A nanobody against a four-helix bundle protein

A phenylalanine on one helix of our target, a four-helix bundle protein from Bdellovibrionales, offers its aromatic ring to a binder, with an arginine next door and an aspartate one turn along. Our binder is a 126-residue nanobody. Nothing here is measured experimentally: structures and binding effects alike are computational predictions.

Here is the target: MNLEWEMSKFRTLDLAIEYYSLIERIKLPHHLREQIPRAASSVSLNLAEGNAKLSYLDKKRIYQIALGSFRESQTILKLGRVEDREVERVADHLGACLYKLTTFQVPNKQKSPSP

And here is the starting nanobody: DVQLVESGGGLVQAGGSLRLSCAASGFTFSKYLMYWGRQAPGKGREWVSGISSRGGIAAYASSVKGRFTISRDNAKNTLYLQMNNLKPEDTALYYCVKDSGDRDSDKPYLSWEFYWGQGTQVTVSS

Co-folded model of the target and the binder:
Amino acid sequence: MNLEWEMSKFRTLDLAIEYYSLIERIKLPHHLREQIPRAASSVSLNLAEGNAKLSYLDKKRIYQIALGSFRESQTILKLGRVEDREVERVADHLGACLYKLTTFQVPNKQKSPSP
Amino acid sequence: DVQLVESGGGLVQAGGSLRLSCAASGFTFSKYLMYWGRQAPGKGREWVSGISSRGGIAAYASSVKGRFTISRDNAKNTLYLQMNNLKPEDTALYYCVKDSGDRDSDKPYLSWEFYWGQGTQVTVSS
């Protein structure tokens, strides 16, 4: 088990929760305001599920869903023309961390001798 | 220069309690995620707990959940681990760990680098 991997999963979840909290305070047109909480909360919920004890392949699939939800929320913010430096900063960090989780490769070397 | 100095370890009977402290210096403590790790004799390092920079979010390894509590005092630059209902399997060298990421930076941190203290020994007798 990669200890630094465990800490990086916590880092990403922490960022996702902060992101949701910031989004709750952002003003948006009514229809976007109704859509964005699902996309933003989905990031945290899928990260929490992926952090649970599942196979690395299942973790990767769930983290990819979290990244997709993050990108959806970013598109909603762009549609709403949101210009908030704190949201942008947290989003940049979260996006980078989410991408890292989805591209993590588990070392799995198996030699299968077959005489 | 980053310094992490753990204290509060010692010998304790099973079922007992200890509180570990980590004095941090050389960086802006309140900007960083912090963790506790441990290493039992003859075993690899294990993640124990993590806490958000502002202290509002904490997570724990399943082996310690419900018994250990991580906390921080940003005014005193100190990280804590309250350990209750200690078991012999909790015997280990406990490390304070600083995350490399600065949340307030305009540069995303993708580094896996973590800074470790020297550790404080916890020994739980049966």

Numbering runs sequentially along each chain, without an antibody scheme. At the outset, the nanobody's Leu33, Tyr35, Ile57 and Ala59 gather around that ring, target Phe10, while CDR3 forms salt bridges with target Arg11, Asp14, Glu18 and Arg89. Each variant is built on the best design so far, the incumbent, and compared with it.

Following p.Ile57Ser, the nanobody is predicted to bind more strongly. In CDR2, isoleucine rests against target Phe10 and Ile17, whereas serine only grazes Phe10. Perhaps a small polar group fits this spot more easily, but the contacts alone don't explain the gain. This variant becomes the incumbent.

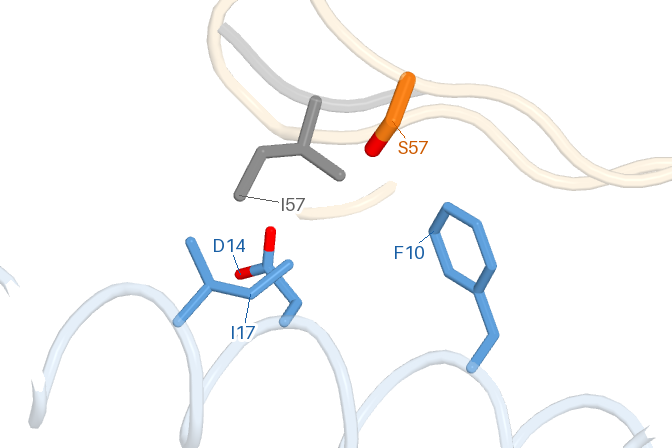
The p.Ile57Ser swap beside target Phe10, Asp14 and Ile17, with the old side chain gray, the new one orange and target residues blue. Only one of the repeated predictions is pictured each time, with dashes for its possible hydrogen bonds; some don't hold up in repeat predictions, and the text doesn't count them.

The model says p.Pro108Thr leaves binding about the same. The CDR3 proline lies against target Asp92, and threonine trades that for a faint touch on target His93, so the proline contact seems dispensable. We keep the incumbent.

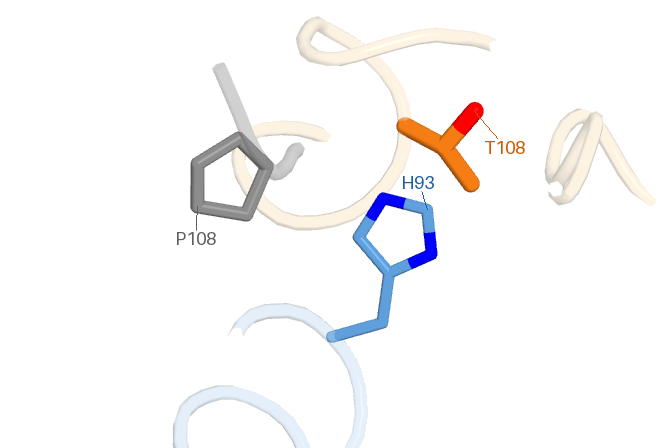
The p.Pro108Thr swap near target His93, with the old binder laid onto the new pose.

The variant p.Ser52His is classed as reducing predicted affinity. This CDR2 serine just brushes target Phe10 and Asp14. With histidine, the model cannot place the nanobody reliably, possibly because there is no room for a ring. Serine stays.

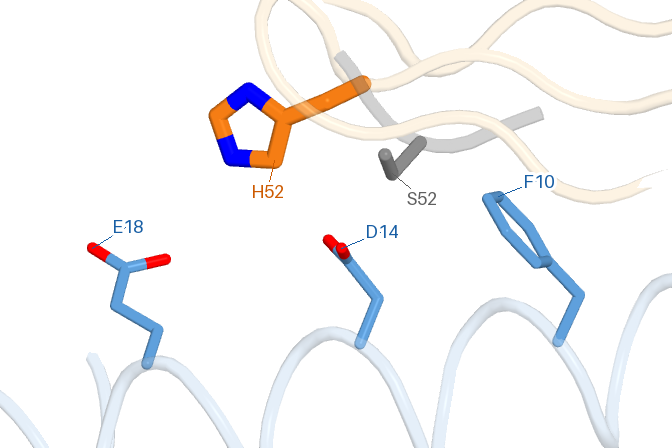
The p.Ser52His swap with target Phe10, Asp14 and Glu18.

Taken as a pair, p.Gly50Tyr/p.Arg103His appears to disfavor modelled binding heavily. Gly50 in CDR2 sits at the fringe of target Phe10, while Arg103 in CDR3 forms salt bridges with target Asp14 and Glu18 and leans on Leu15. The variant has no dependable pose. Tyrosine may crowd the interface, and a shorter, mostly neutral histidine would replace arginine poorly, but we can't separate the two effects. Both swaps are dropped.

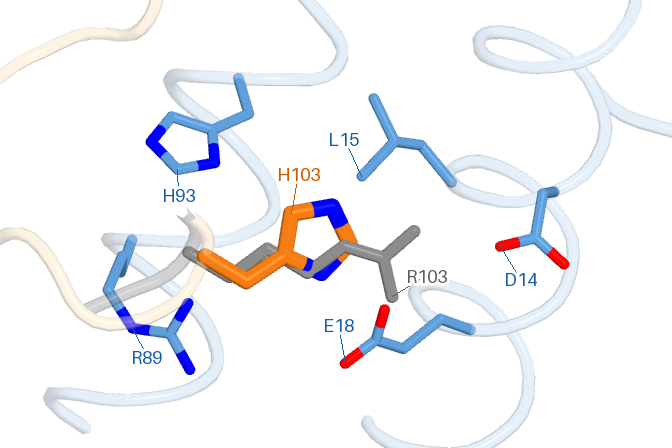
The p.Arg103His swap with target Asp14, Leu15, Glu18, Arg89 and His93.

Predicted binding with p.Asp104Asn holds. This CDR3 residue gives up a backbone hydrogen bond to target Arg89 for a glancing contact, and the nanobody's Asp106 loses its salt bridge to the same arginine. Those links apparently add little here. The incumbent stands.

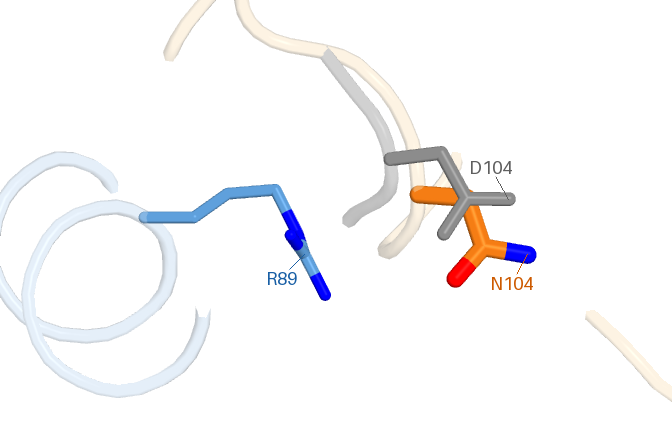
The p.Asp104Asn swap beside target Arg89.

Next we evaluate p.Leu33Lys/p.Ile51Tyr, which hurts computed binding badly. Leu33 in CDR1 nestles against target Phe10, Arg11 and Asp14, and Ile51 in CDR2 hardly reaches Phe10. No convincing complex emerges after the swaps. Lysine would bring positive charge near target Arg11, though the bulky tyrosine could equally be responsible. Neither is kept.

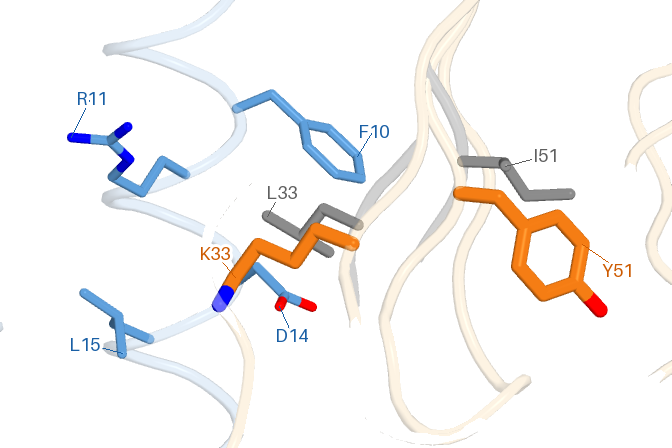
The p.Leu33Lys/p.Ile51Tyr swaps with target Phe10, Arg11, Asp14 and Leu15.

Following p.Ser52Leu, the nanobody is expected to bind far more weakly. Serine's light contact with target Phe10 and Asp14 gives way to an uncertain pose. A hydrophobic side chain might seem a natural partner for phenylalanine, but as with histidine, space may be the obstacle. We retain serine.

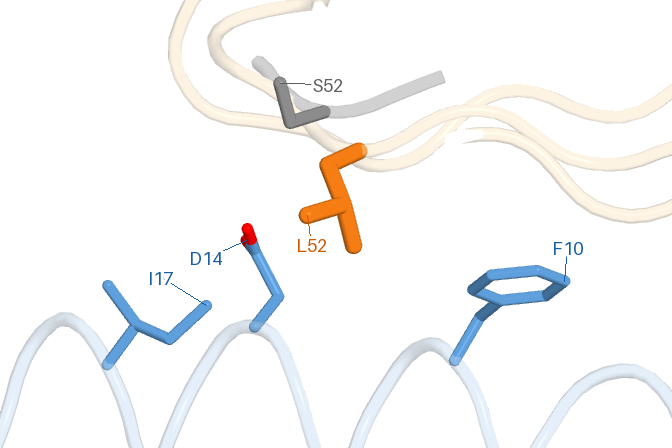
The p.Ser52Leu swap with target Phe10, Asp14 and Ile17.

The model says p.Ser52Thr weakens the interface. Threonine does settle against target Phe10. Elsewhere, nanobody Trp47 gains contact with target Met7, and nanobody Ser111 gains a backbone hydrogen bond to target Arg11, while the one from Asp104 to target Arg89 disappears. Added contacts, then, need not make a better design. All three replacements are larger than serine and all fare worse, suggesting a size limit, so Ser52 remains.

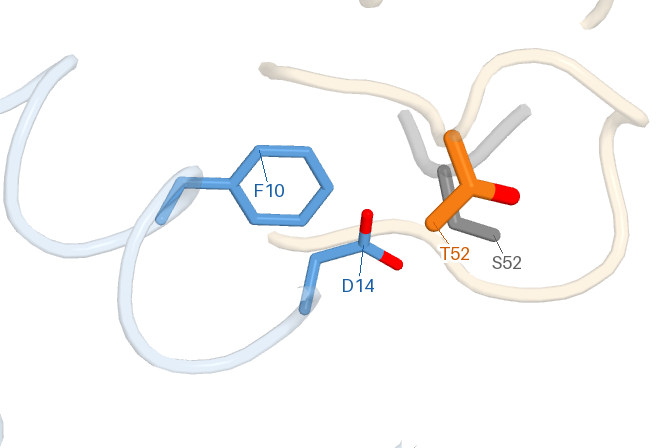
The p.Ser52Thr swap with target Phe10 and Asp14.

For p.Phe114Leu, the computed verdict is reduced affinity. This CDR3 ring lies across target Glu4, Met7 and Arg11, and with leucine the nanobody's placement becomes unreliable. Hydrophobicity alone may not substitute for a broad, flat face. The incumbent is unchanged.

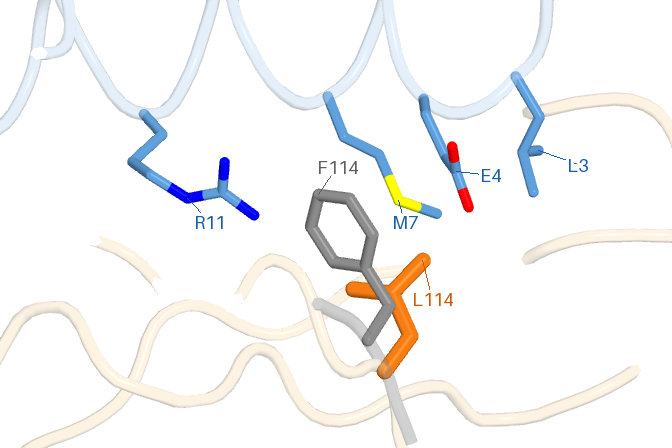
The p.Phe114Leu swap with target Leu3, Glu4, Met7 and Arg11.

Taken on its own, p.Ser111Asn appears to disfavor binding in the model. The CDR3 serine skims target Lys100; asparagine finds no lasting partner, and the nanobody shifts. So slight a contact hardly explains the loss, although a change in loop shape might. We discard the swap.

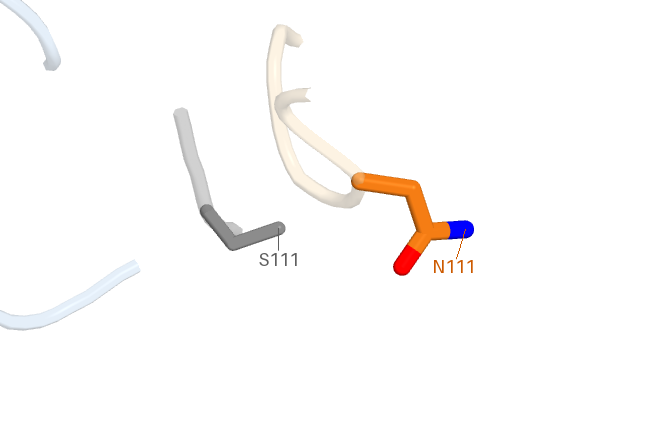
The p.Ser111Asn swap, with the old binder laid onto the new pose.

Predicted binding with p.Asp99Ser worsens sharply. Asp99 in CDR3 forms a salt bridge with target Arg11, which neutral serine cannot reproduce, and the variant has no well-defined pose. That charge pair probably anchors the loop, and we keep it.

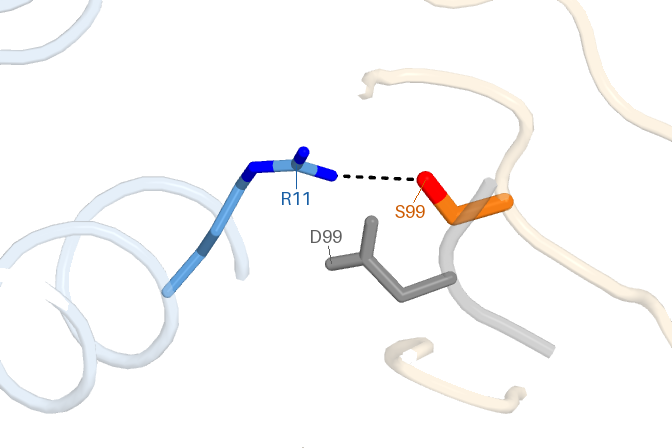
The p.Asp99Ser swap beside target Arg11.

Now we evaluate p.Gly101Leu, which helps predicted binding. Glycine at this CDR3 position has no consistent contact, whereas leucine reaches target Arg11, Leu15 and His93. Filling the space between helices with a nonpolar group plausibly outweighs the loss of the backbone hydrogen bond from nanobody Asp104 to target Arg89. This is our new incumbent.

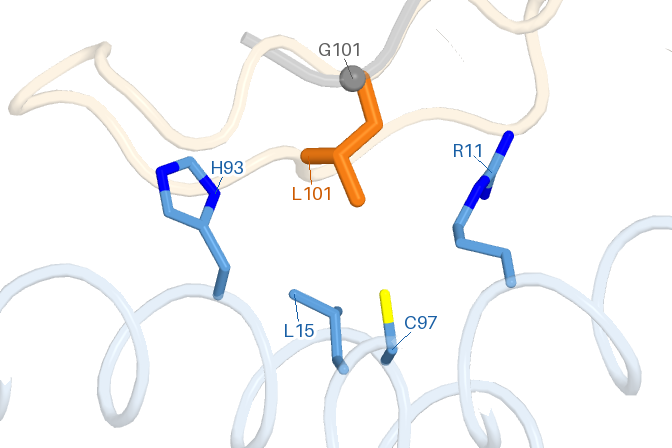
The p.Gly101Leu swap with target Arg11, Leu15, His93 and Cys97.

Following p.Pro108Thr on this new background, the nanobody is predicted to bind about as strongly as before. Threonine preserves proline's contact with target Asp92 and adds His93, to no evident advantage. Proline stays.

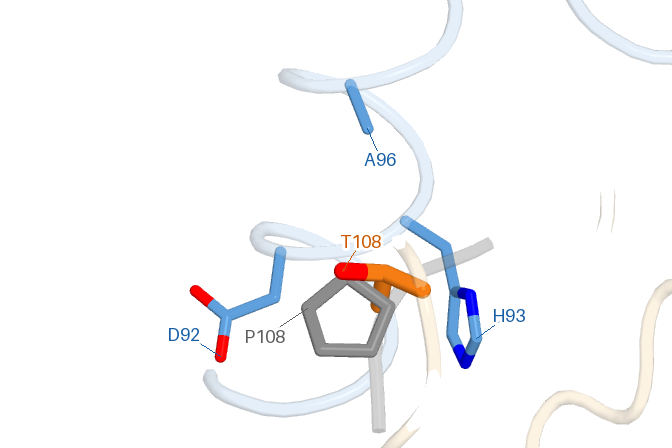
The p.Pro108Thr swap with target Asp92, His93 and Ala96.

The model says p.Leu33Tyr/p.Asp104Gly strengthens the interface. Tyrosine covers target Phe10, Arg11 and Asp14 as leucine does, and adds a hydrogen bond to Asp14. Position 104 only brushes target Arg89, before and after. Nanobody Ser57 now also hydrogen-bonds to target Asp14, and Asp99 fits against target Arg11. In exchange, nanobody Leu101 lets go of target Arg11 and Leu15, and framework Arg45 leaves target Leu3. Tyrosine's combination of ring and hydroxyl is an attractive explanation, but glycine may also help by relaxing CDR3. Both swaps enter the incumbent.

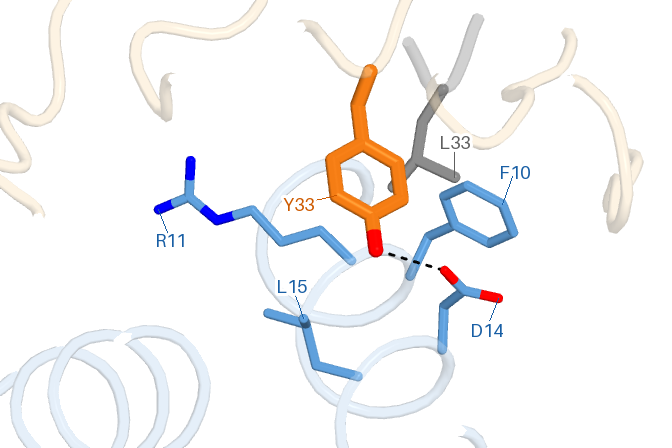
The p.Leu33Tyr swap with target Phe10, Arg11, Asp14 and Leu15.

The variant p.Pro108Thr/p.Phe114Asn is classed as greatly reducing predicted affinity. In the incumbent, Pro108 meets target Asp92, His93 and Ala96, and Phe114 meets target Glu4 and Met7. Neither replacement holds a contact, and the nanobody moves. Among other changes, its Arg54 gains a salt bridge with target Glu86, while its Tyr35 and Leu101 lose target Phe10 and His93, respectively. The earlier single swaps point toward the missing aromatic ring, though asparagine is never tested alone. We drop the pair.

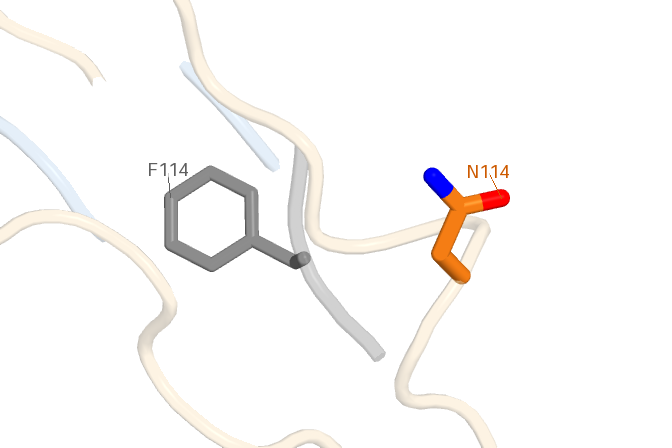
The p.Phe114Asn swap, with the old binder laid onto the new pose.

Taken on its own, p.Ser53Val appears neutral for computed binding. Neither side chain at this CDR2 position engages the target steadily, and nanobody Leu101 loses contact with target His93 at no clear cost. The incumbent stays.

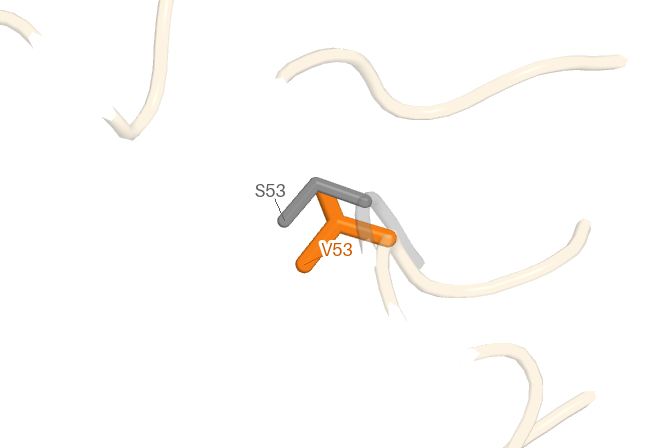
The p.Ser53Val swap, with no target residue close enough to be drawn.

The best design overall carries p.Leu33Tyr/p.Ile57Ser/p.Gly101Leu/p.Asp104Gly. Its interface is modelled with confidence, and its predicted binding is far better than at the start.

Here is its sequence: DVQLVESGGGLVQAGGSLRLSCAASGFTFSKYYMYWGRQAPGKGREWVSGISSRGGSAAYASSVKGRFTISRDNAKNTLYLQMNNLKPEDTALYYCVKDSLDRGSDKPYLSWEFYWGQGTQVTVSS

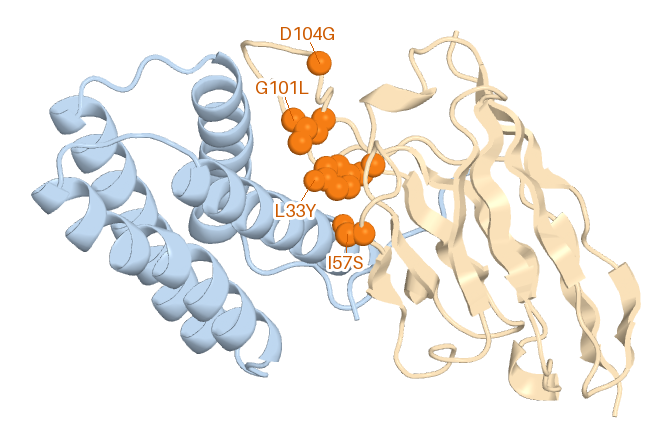
The whole final complex, with the target pale blue, the binder pale orange and side chains that differ from the start as orange spheres.

So what does this target want? Around its Phe10 and Asp14, the predictions favor a binder that combines packing with hydrogen bonds: Tyr33, seen only together with Gly104, accompanied by Tyr35 and small serines at 52 and 57. They favor an acid at binder position 99 facing target Arg11, an aromatic ring at 114 over target Glu4 and Met7, and leucine over glycine at 101, near target His93. The best design also keeps its Arg103 paired with target Glu18.

Binder positions 53, 104 and 108 tolerate the single swaps tried. The predictions argue against enlarging Ser52, putting asparagine at 111, neutralizing Asp99 or removing the ring of Phe114. They also disfavor p.Gly50Tyr/p.Arg103His and p.Leu33Lys/p.Ile51Tyr, though we can judge those swaps only as pairs.